Q: The site on this target, an alphaproteobacterial blue (type 1) copper domain-containing protein, mixes greasy methionines with acidic side chains, across loops and helices. How does a nanobody cover the first while accommodating the second?

The target sequence is MKPSRRQTLFLMGATAAAGLTAGPALAGSKTIVQVSMWDRGTDAMSSFDMTKPIMLGTKGVAYKDSAPMGFTANKYVIPSGQVEFVVTNTSSVMEHEMLVIPIKDVTRPLPYNKDEARLDEDAAGSLGEVSETEPGGTGRVTLSLKPGTYMLTCNIAGHYAMGMWTLITVI

The starting nanobody is EVQLVESGGGLVQAGGSLRLSCAASGSIVRGLTVGWYRQAPGKQRVVVASIFSSGRIYYSNSVKGRFTISRDNAKNTVYLQMNSLKPEDTAVYYCWLFDPHLGFYWGQGTQVTVSS

Computed backbone of the complex, before any changes:
């Protein structure tokens, strides 16, 4: 079974987007990152074993490629400075959100509340978010990011444990 | 061990109404994301209505204004009130829920047939 979700072409007709080069960030320069929040549909979600969560810094990371929910970005390595995330929920079924969390050590688990089945956003140091977005919806957030590793993640209950997160690098 | 049982489907003339019920066991509907899908003959399963864990309610454009999703936490039951039914509403309707500890579940479905 091949996952044919390929999202692609929401930005048809954008002609000036080619200009971002690897130069140093200047005052007023802004990087735009396009992000899709997705799930693999109801059968994939119902097959997920909640006793084997896919969480950063745990053995579950080995199964990340089979996660029933996730993020796909058009860029995973970006310059530091002003970053605008343009986020679309491509799910036909679930509400999703996107938090941006700085990651100091990818081998260590994030602060997690087992009773609520979600990350502790304050303890994890969330920098900002695109709030809960209904199926087909779009949201934006602009953040000033220093060099480092960051997680994009959904913190609706159960979704982080299902592997709904990805890492990006800011240089 | 989570089970969802739909009922209330049937044959109705266009313009009529039906109320679907979905009794849940093994999980509690309060505070969970719950919803209804439908699948018409030869077509994909599509969302009809949802109550998200936030409490926010979503309706597809094809049913907005005609259908109302609700839940009764004391009875652990999710409802779909369907008014002003049209032949294009003919489908099998499935109730579903997402329990963040137990997983995603759906029921066996109930047939709704709207005749002209």
């Amino acid at each position: 079974m091949k996952p044919s979700r390929r999202q692609t072409l929401f930005l048809m007709g954008a002609t000036a987007a080619a200009g971002l080069t690897a130069g140093p960030a200047l005052a007023g320069s802004k990087t735009i990152v396009q992000v899709s929040m997705w799930d693999r549909g109801t059968d994939a979600m119902s097959s997920f074993d909640m006793t084997k969560p896919i969480m950063l810094g745990t053995k579950g990371v080995a199964y990340k490629d089979s996660a029933p929910m996730g993020f796909t970005a058009n860029k995973y390595v970006i310059p530091s400075g002003q970053v605008e995330f343009v986020v679309t929920n491509t799910s036909s079924v679930m509400e999703h959100e996107m938090l941006v969390i700085p990651i100091k050590d990818v081998t260590r688990p994030l602060p997690y509340n087992k009773d609520e089945a979600r990350l502790d956003e304050d303890a994890a140091g969330s920098l900002g978010e695109v709030s809960e977005t209904e199926p087909g919806g779009t949201g934006r957030v602009t953040l000033s990011l220093k060099p480092g590793t960051y997680m994009l993640t959904c913190n609706i209950a159960g979704h982080y444990a299902m592997g709904m997160w990805t890492l990006i690098t800011v240089i | 061990e989570v089970q969802l049982v739909e009922s209330g489907g049937g044959l109705v003339q266009a313009g009529g109404s039906l109320r679907l019920s979905c009794a849940a066991s093994g999980s509690i509907v309060r505070g969970l994301t719950v919803g209804w899908y439908r699948q018409a003959p030869g077509k994909q399963r599509v969302v009809v209505a949802s109550i998200f864990s936030s409490g926010r309610i979503y309706y597809s454009n094809s049913v907005k204004g005609r259908f109302t999703i609700s839940r009764d936490n004391a009875k652990n039951t999710v409802y779909l009130q369907m008014n002003s039914l049209k032949p294009e509403d003919t489908a099998v309707y499935y109730c579903w829920l997402f329990d963040p500890h137990l997983g995603f579940y759906w029921g066996q479905g109930t047939q709704v047939t709207v005749s002209s």

A: Every structure and binding effect here is a prediction from modelling, not a measurement. Numbering runs sequentially along each chain, without an antibody scheme. Each trial is compared with the parent sequence, the best design so far.

Q: How does glycine in place of the binder's Phe52 alter the interaction?

A: It is predicted to be greatly diminished. In CDR2, Phe52 rests against the target's Met94 and Glu95. Glycine probably leaves that surface uncovered, though the variant has no reliable pose to inspect.

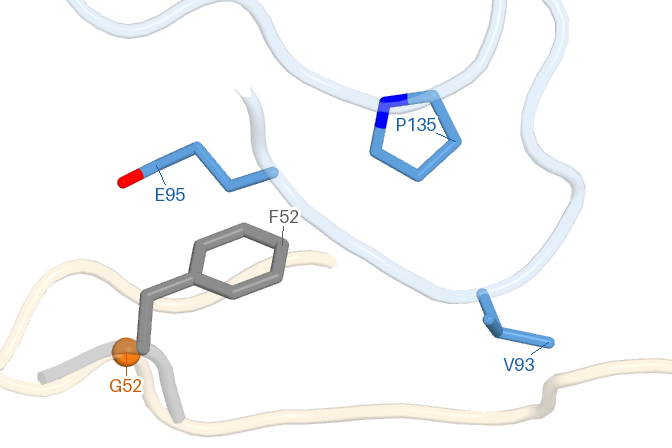
Glycine in place of Phe52, overlaid on the parent's pose near Val93, Glu95 and Pro135, with the old side chain gray, the new residue orange and the target blue. Dashes in these pictures mark polar contacts in a single prediction; a bond that most other predictions lack is treated as absent in the text.

Q: I'm worried valine in place of Pro100 might wreck binding. Should I be?

A: Yes, binding is predicted to worsen sharply. This CDR3 proline sits against the target's Ala117 and Ala157. Valine is also nonpolar, yet gives no dependable pose, so the ring's restraint on the backbone may matter.

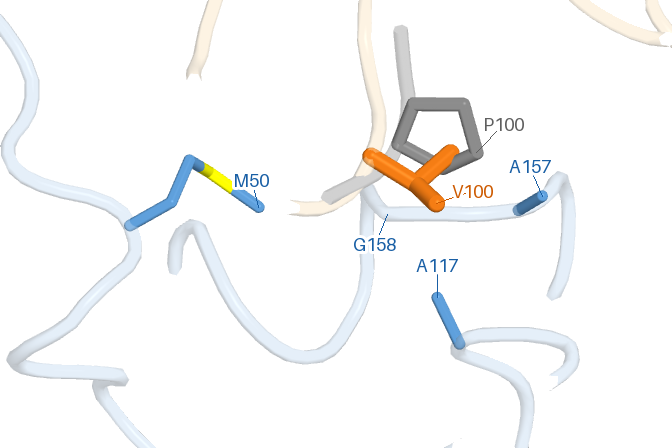
Valine in place of Pro100, near the target's Ala117, Ala157 and Gly158.

Q: How does binding shift, if at all, with aspartate in place of Gly103?

A: The prediction shifts far downward. Gly103, in CDR3, only grazes the target's Met50, and the variant's placement is uncertain. A charge may be unwelcome beside methionine, or the loop may need glycine's flexibility.

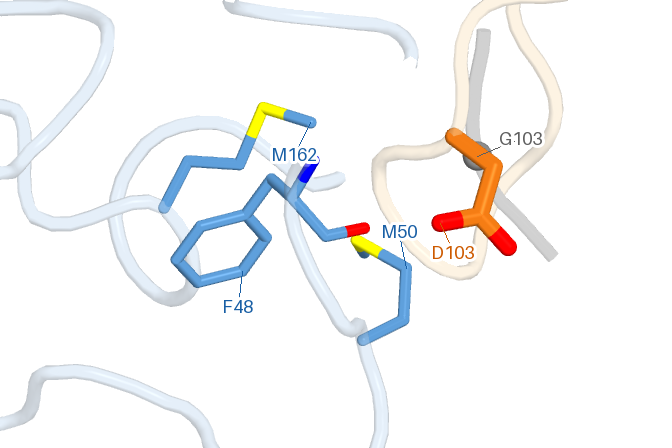
Aspartate in place of Gly103, overlaid on the parent's pose near the target's Phe48, Met50 and Met162.

Q: What is the predicted consequence of lysine in place of Leu32?

A: Improvement. Neither residue keeps a steady hold on the target from this CDR1 position, so contacts don't explain the gain. Lys32 joins the parent sequence.

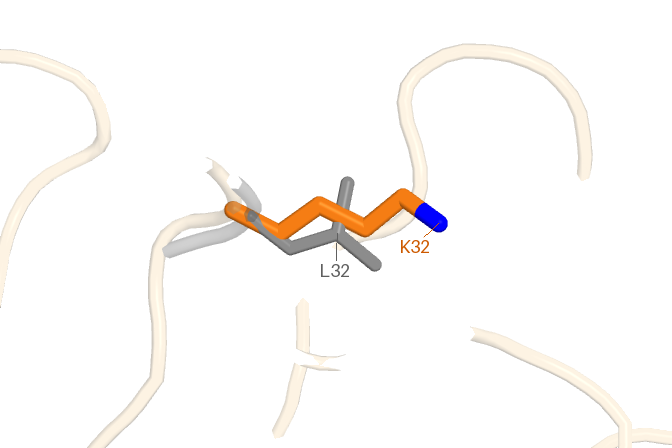
Lysine in place of Leu32, with no target residue close enough to draw.

Q: Is aspartate in place of Thr33 a downgrade?

A: No, a predicted upgrade, and it is kept. Both residues merely brush the target's Met94 from CDR1, and the binder's Trp106 loses its packing against the target's Asp43. Nothing in these contacts accounts for the benefit.

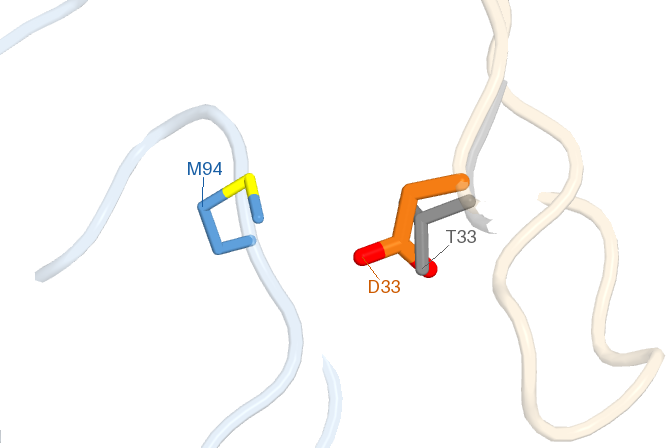
Aspartate in place of Thr33, beside the target's Met94.

Q: What happens to complex formation with glutamine in place of Arg30, alanine in place of Gly55 and tyrosine in place of Phe104?

A: It is predicted to be disfavoured. Positions 30 and 55 have no lasting target contact before or after. In CDR3, tyrosine lies against the target's Thr42, Met45 and Ser46, just as phenylalanine does. Its hydroxyl finds no evident partner, but no single swap can be blamed.

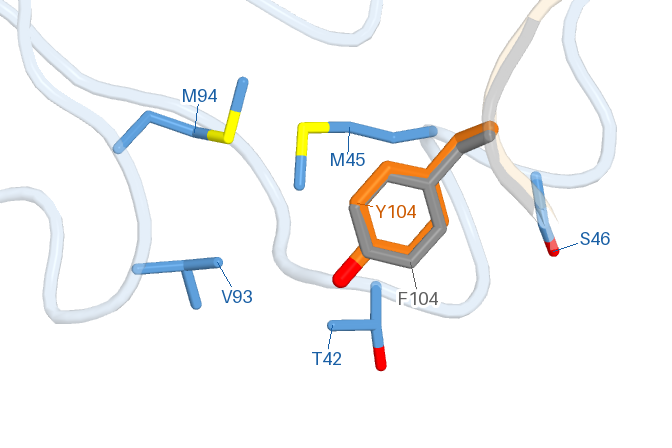
Tyrosine in place of Phe104, near the target's Thr42, Met45 and Ser46.

Q: How does histidine in place of Phe104, alone, alter the interaction?

A: It is greatly diminished in the prediction, with no trustworthy pose. A polar ring may be a poor substitute for phenylalanine against the target's Thr42, Met45 and Ser46.

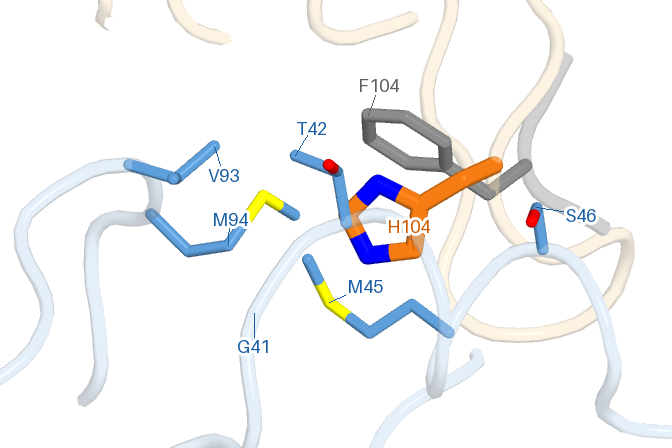
Histidine in place of Phe104, overlaid on the parent's pose near the target's Thr42, Met45 and Ser46.

Q: Should I worry about proline in place of Arg30, lysine in place of Phe52 and tyrosine in place of Ser54?

A: Yes, predicted binding is much worse. Lys52 forms a salt bridge with the target's Glu95 but gives up the phenylalanine's packing on Met94 and Pro135. Position 54 trades a hydrogen bond to Glu95 for one to Glu132, while position 30 still makes no steady contact. The pose moves, and the binder's Arg45 loses a salt bridge to the target's Asp43. The new charge pair apparently cannot repay these losses.

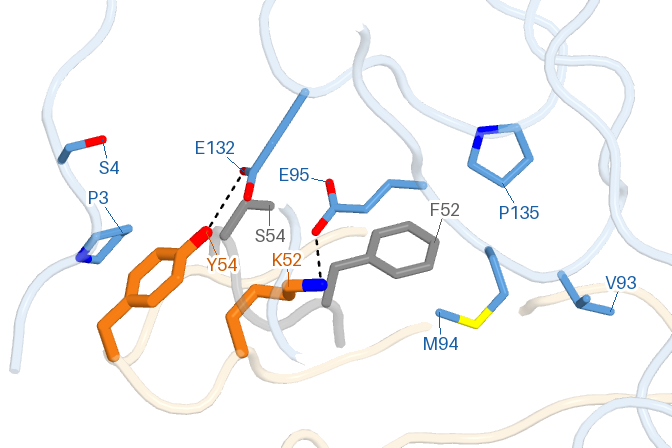
Lysine in place of Phe52 and tyrosine in place of Ser54, near the target's Met94, Glu95, Glu132 and Pro135.

Q: How does binding shift with glycine in place of Arg30, arginine in place of Tyr58 and alanine in place of Phe104?

A: It is predicted to shift upward, and all three enter the parent sequence. Ala104 gives up the target's Thr42 but keeps Met45 and Ser46, and its backbone now hydrogen bonds to Ser46. The binder's Trp96 leaves Val93 and gains Thr42 and Met45, perhaps using room the ring vacates. In CDR2, Arg58 leans on the target's Pro135, which tyrosine hardly reaches, while Gly30 has no steady contact. The credit belongs to the set.

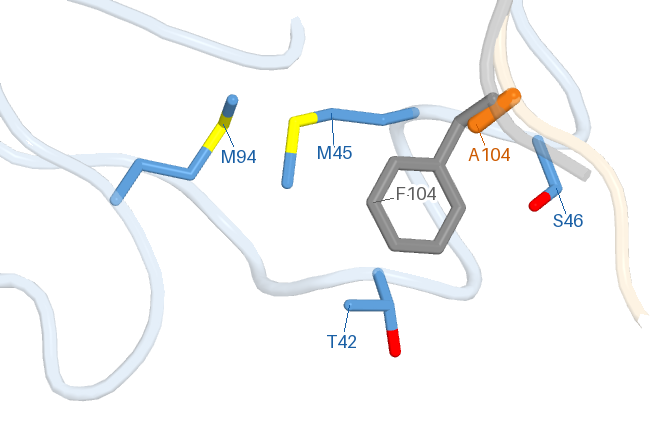
Alanine in place of Phe104, near the target's Thr42, Met45 and Ser46.

Q: What is predicted for tyrosine in place of Arg58, phenylalanine in place of His101 and phenylalanine in place of Ala104?

A: Decline, and a steep one. His101, in CDR3, hydrogen bonds to the backbone of the target's Lys114 and Asp115, whereas phenylalanine can only pack, against Asp115 and Ala117. Tyr58 touches the target's Glu134 and Pro135. With Phe104 back, the backbone bond to Ser46 disappears and the binder's Trp96 leaves Thr42 and Met45. Lost hydrogen bonds are a plausible cause, though no swap is isolated.

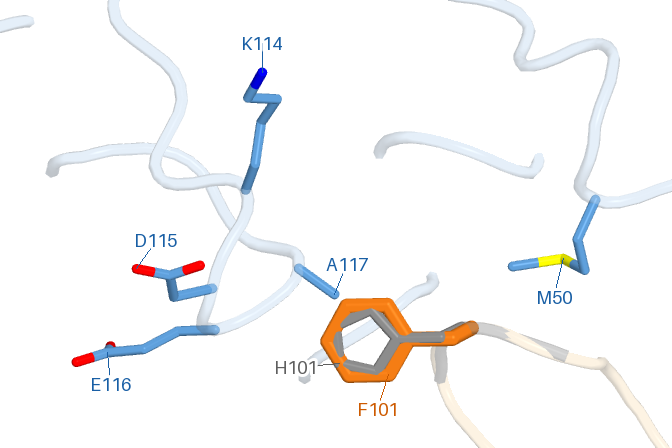
Phenylalanine in place of His101, near the target's Lys114, Asp115 and Ala117.

Q: Is it a downgrade to have tyrosine in place of Trp96, serine in place of Pro100 and serine in place of Leu102?

A: Yes, a large predicted downgrade. Tryptophan spans the target's Thr42, Met45 and Met94, while the smaller tyrosine keeps only Met45. Ser100 leaves Ala157 for Asp115, Glu116 and Ala117, hydrogen bonding to the Asp115 backbone. Position 102 only skims Met50 either way. The pose changes, and the binder's Phe52 comes off Met94 and Pro135, so together these CDR3 swaps seem to unseat the nonpolar core.

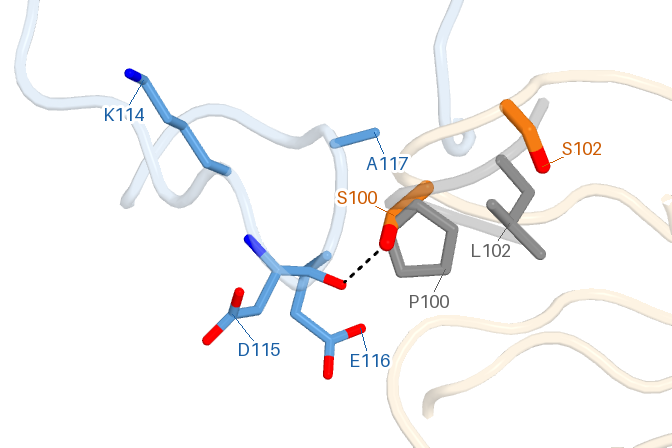
Serine in place of both Pro100 and Leu102, with the old binder overlaid on the new pose near the target's Asp115, Glu116 and Ala117.

Q: What does glutamine in place of His101 do to complex formation?

A: It is predicted to leave it essentially unaffected, and the parent sequence stays. Glutamine loses the packing on the target's Ala117 but preserves the hydrogen bonds to the Lys114 and Asp115 backbone. That suggests the bonds matter more than the ring.

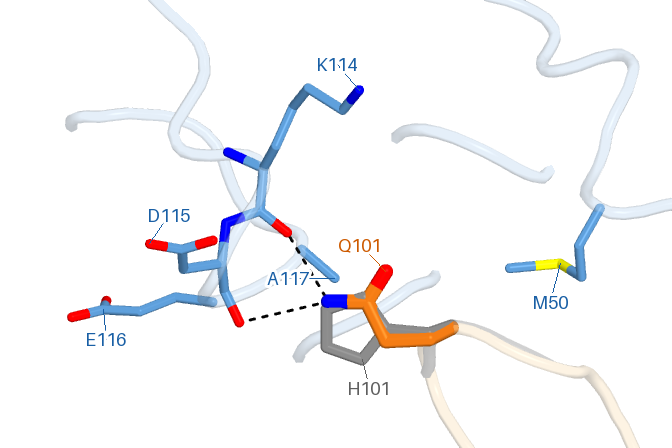
Glutamine in place of His101, near the target's Lys114, Asp115 and Ala117.

Q: How does methionine in place of Pro100 alter the interaction?

A: The modelled interaction is greatly diminished. Methionine keeps the target's Ala157 and adds Glu116 and Ala117, but the binder's neighbouring His101 loses its hydrogen bond to Lys114. As with valine and serine, removing proline may disturb the loop's shape, which extra contacts do not make up for.

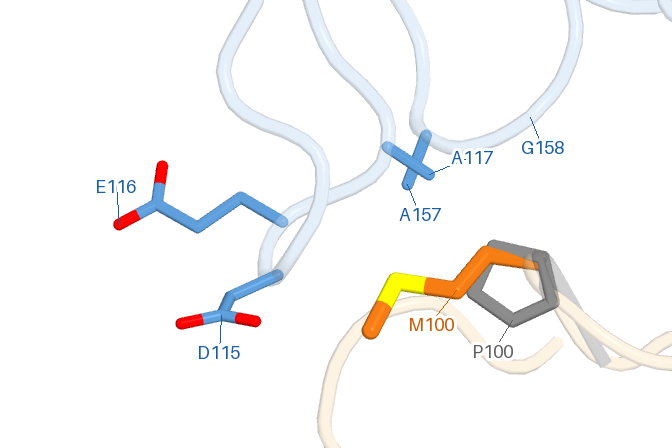
Methionine in place of Pro100, near the target's Glu116, Ala117 and Ala157.

Q: Should I worry about serine in place of Gly30, asparagine in place of His101 and phenylalanine in place of Ala104?

A: Yes, binding is predicted to worsen. Asparagine, shorter than glutamine, makes neither backbone hydrogen bond and just grazes the target's Met50 and Ala117. Phe104 again adds Thr42 and Val93 but forfeits the bond to Ser46, as the binder's Trp96 loses Thr42 and Met45. Ser30 has no steady contact. Either interface change could be responsible.

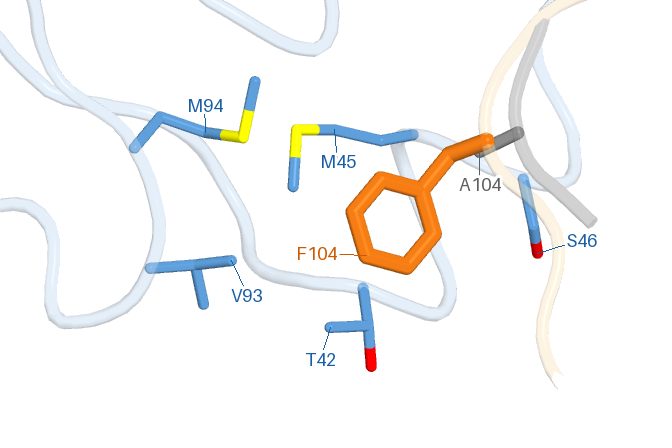
Phenylalanine in place of Ala104, near the target's Thr42, Met45, Ser46 and Val93.

Q: How does binding shift with lysine in place of Phe52, asparagine in place of Arg56 and serine in place of Phe98?

A: The prediction shifts far downward, with no credible pose. In the parent sequence, Phe52 covers the target's Met94, Glu95 and Pro135, Arg56 forms a salt bridge with Glu95, and Phe98 lies against Met94, His159 and Met162. Removing both rings and that charge pair probably strips away too much, though their shares cannot be separated.

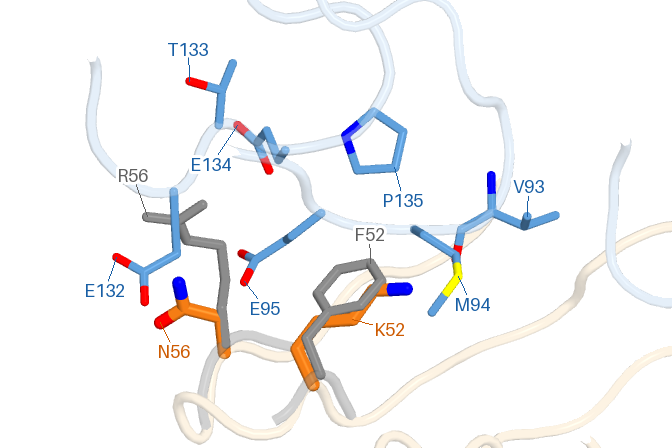
Lysine in place of Phe52 and asparagine in place of Arg56, overlaid on the parent's pose near the target's Met94, Glu95, Glu134 and Pro135.

Q: Which design comes out best?

A: The one carrying Gly30, Lys32, Asp33, Arg58 and Ala104. It is predicted to bind far better than the start, with a confidently modelled interface.

Its sequence is EVQLVESGGGLVQAGGSLRLSCAASGSIVGGKDVGWYRQAPGKQRVVVASIFSSGRIRYSNSVKGRFTISRDNAKNTVYLQMNSLKPEDTAVYYCWLFDPHLGAYWGQGTQVTVSS

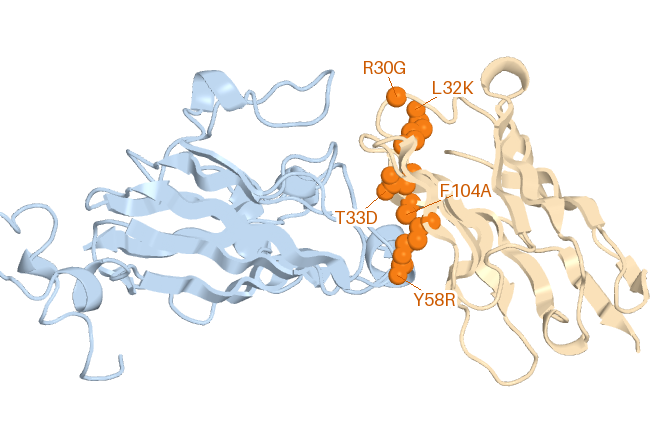
The whole final complex, with the target pale blue, the binder pale orange and side chains that differ from the start as orange spheres.

Q: What does this target want from a binder?

A: The predictions favor aromatic cover around the target's Met94, supplied by the binder's Phe52, Trp96 and Phe98, with Tyr37 on nearby Thr42 and Val93. Only Phe52 is tested alone. Polar partners surround that core: Ser54 and Arg56 meet the target's Glu95, and Trp106 hydrogen bonds to Asp43.

In CDR3, they favor proline at 100, glycine over aspartate at 103, and a side chain at 101 that can reach and hydrogen bond to the target's backbone, as histidine and glutamine do. Alanine at 104 and arginine at 58 are favored as part of a set with Gly30. Lys32 and Asp33 each help in the models, for reasons the contacts don't reveal.

The predictions argue against removing the ring at 52, putting histidine at 104, or replacing Pro100, even when the replacement touches more of the target.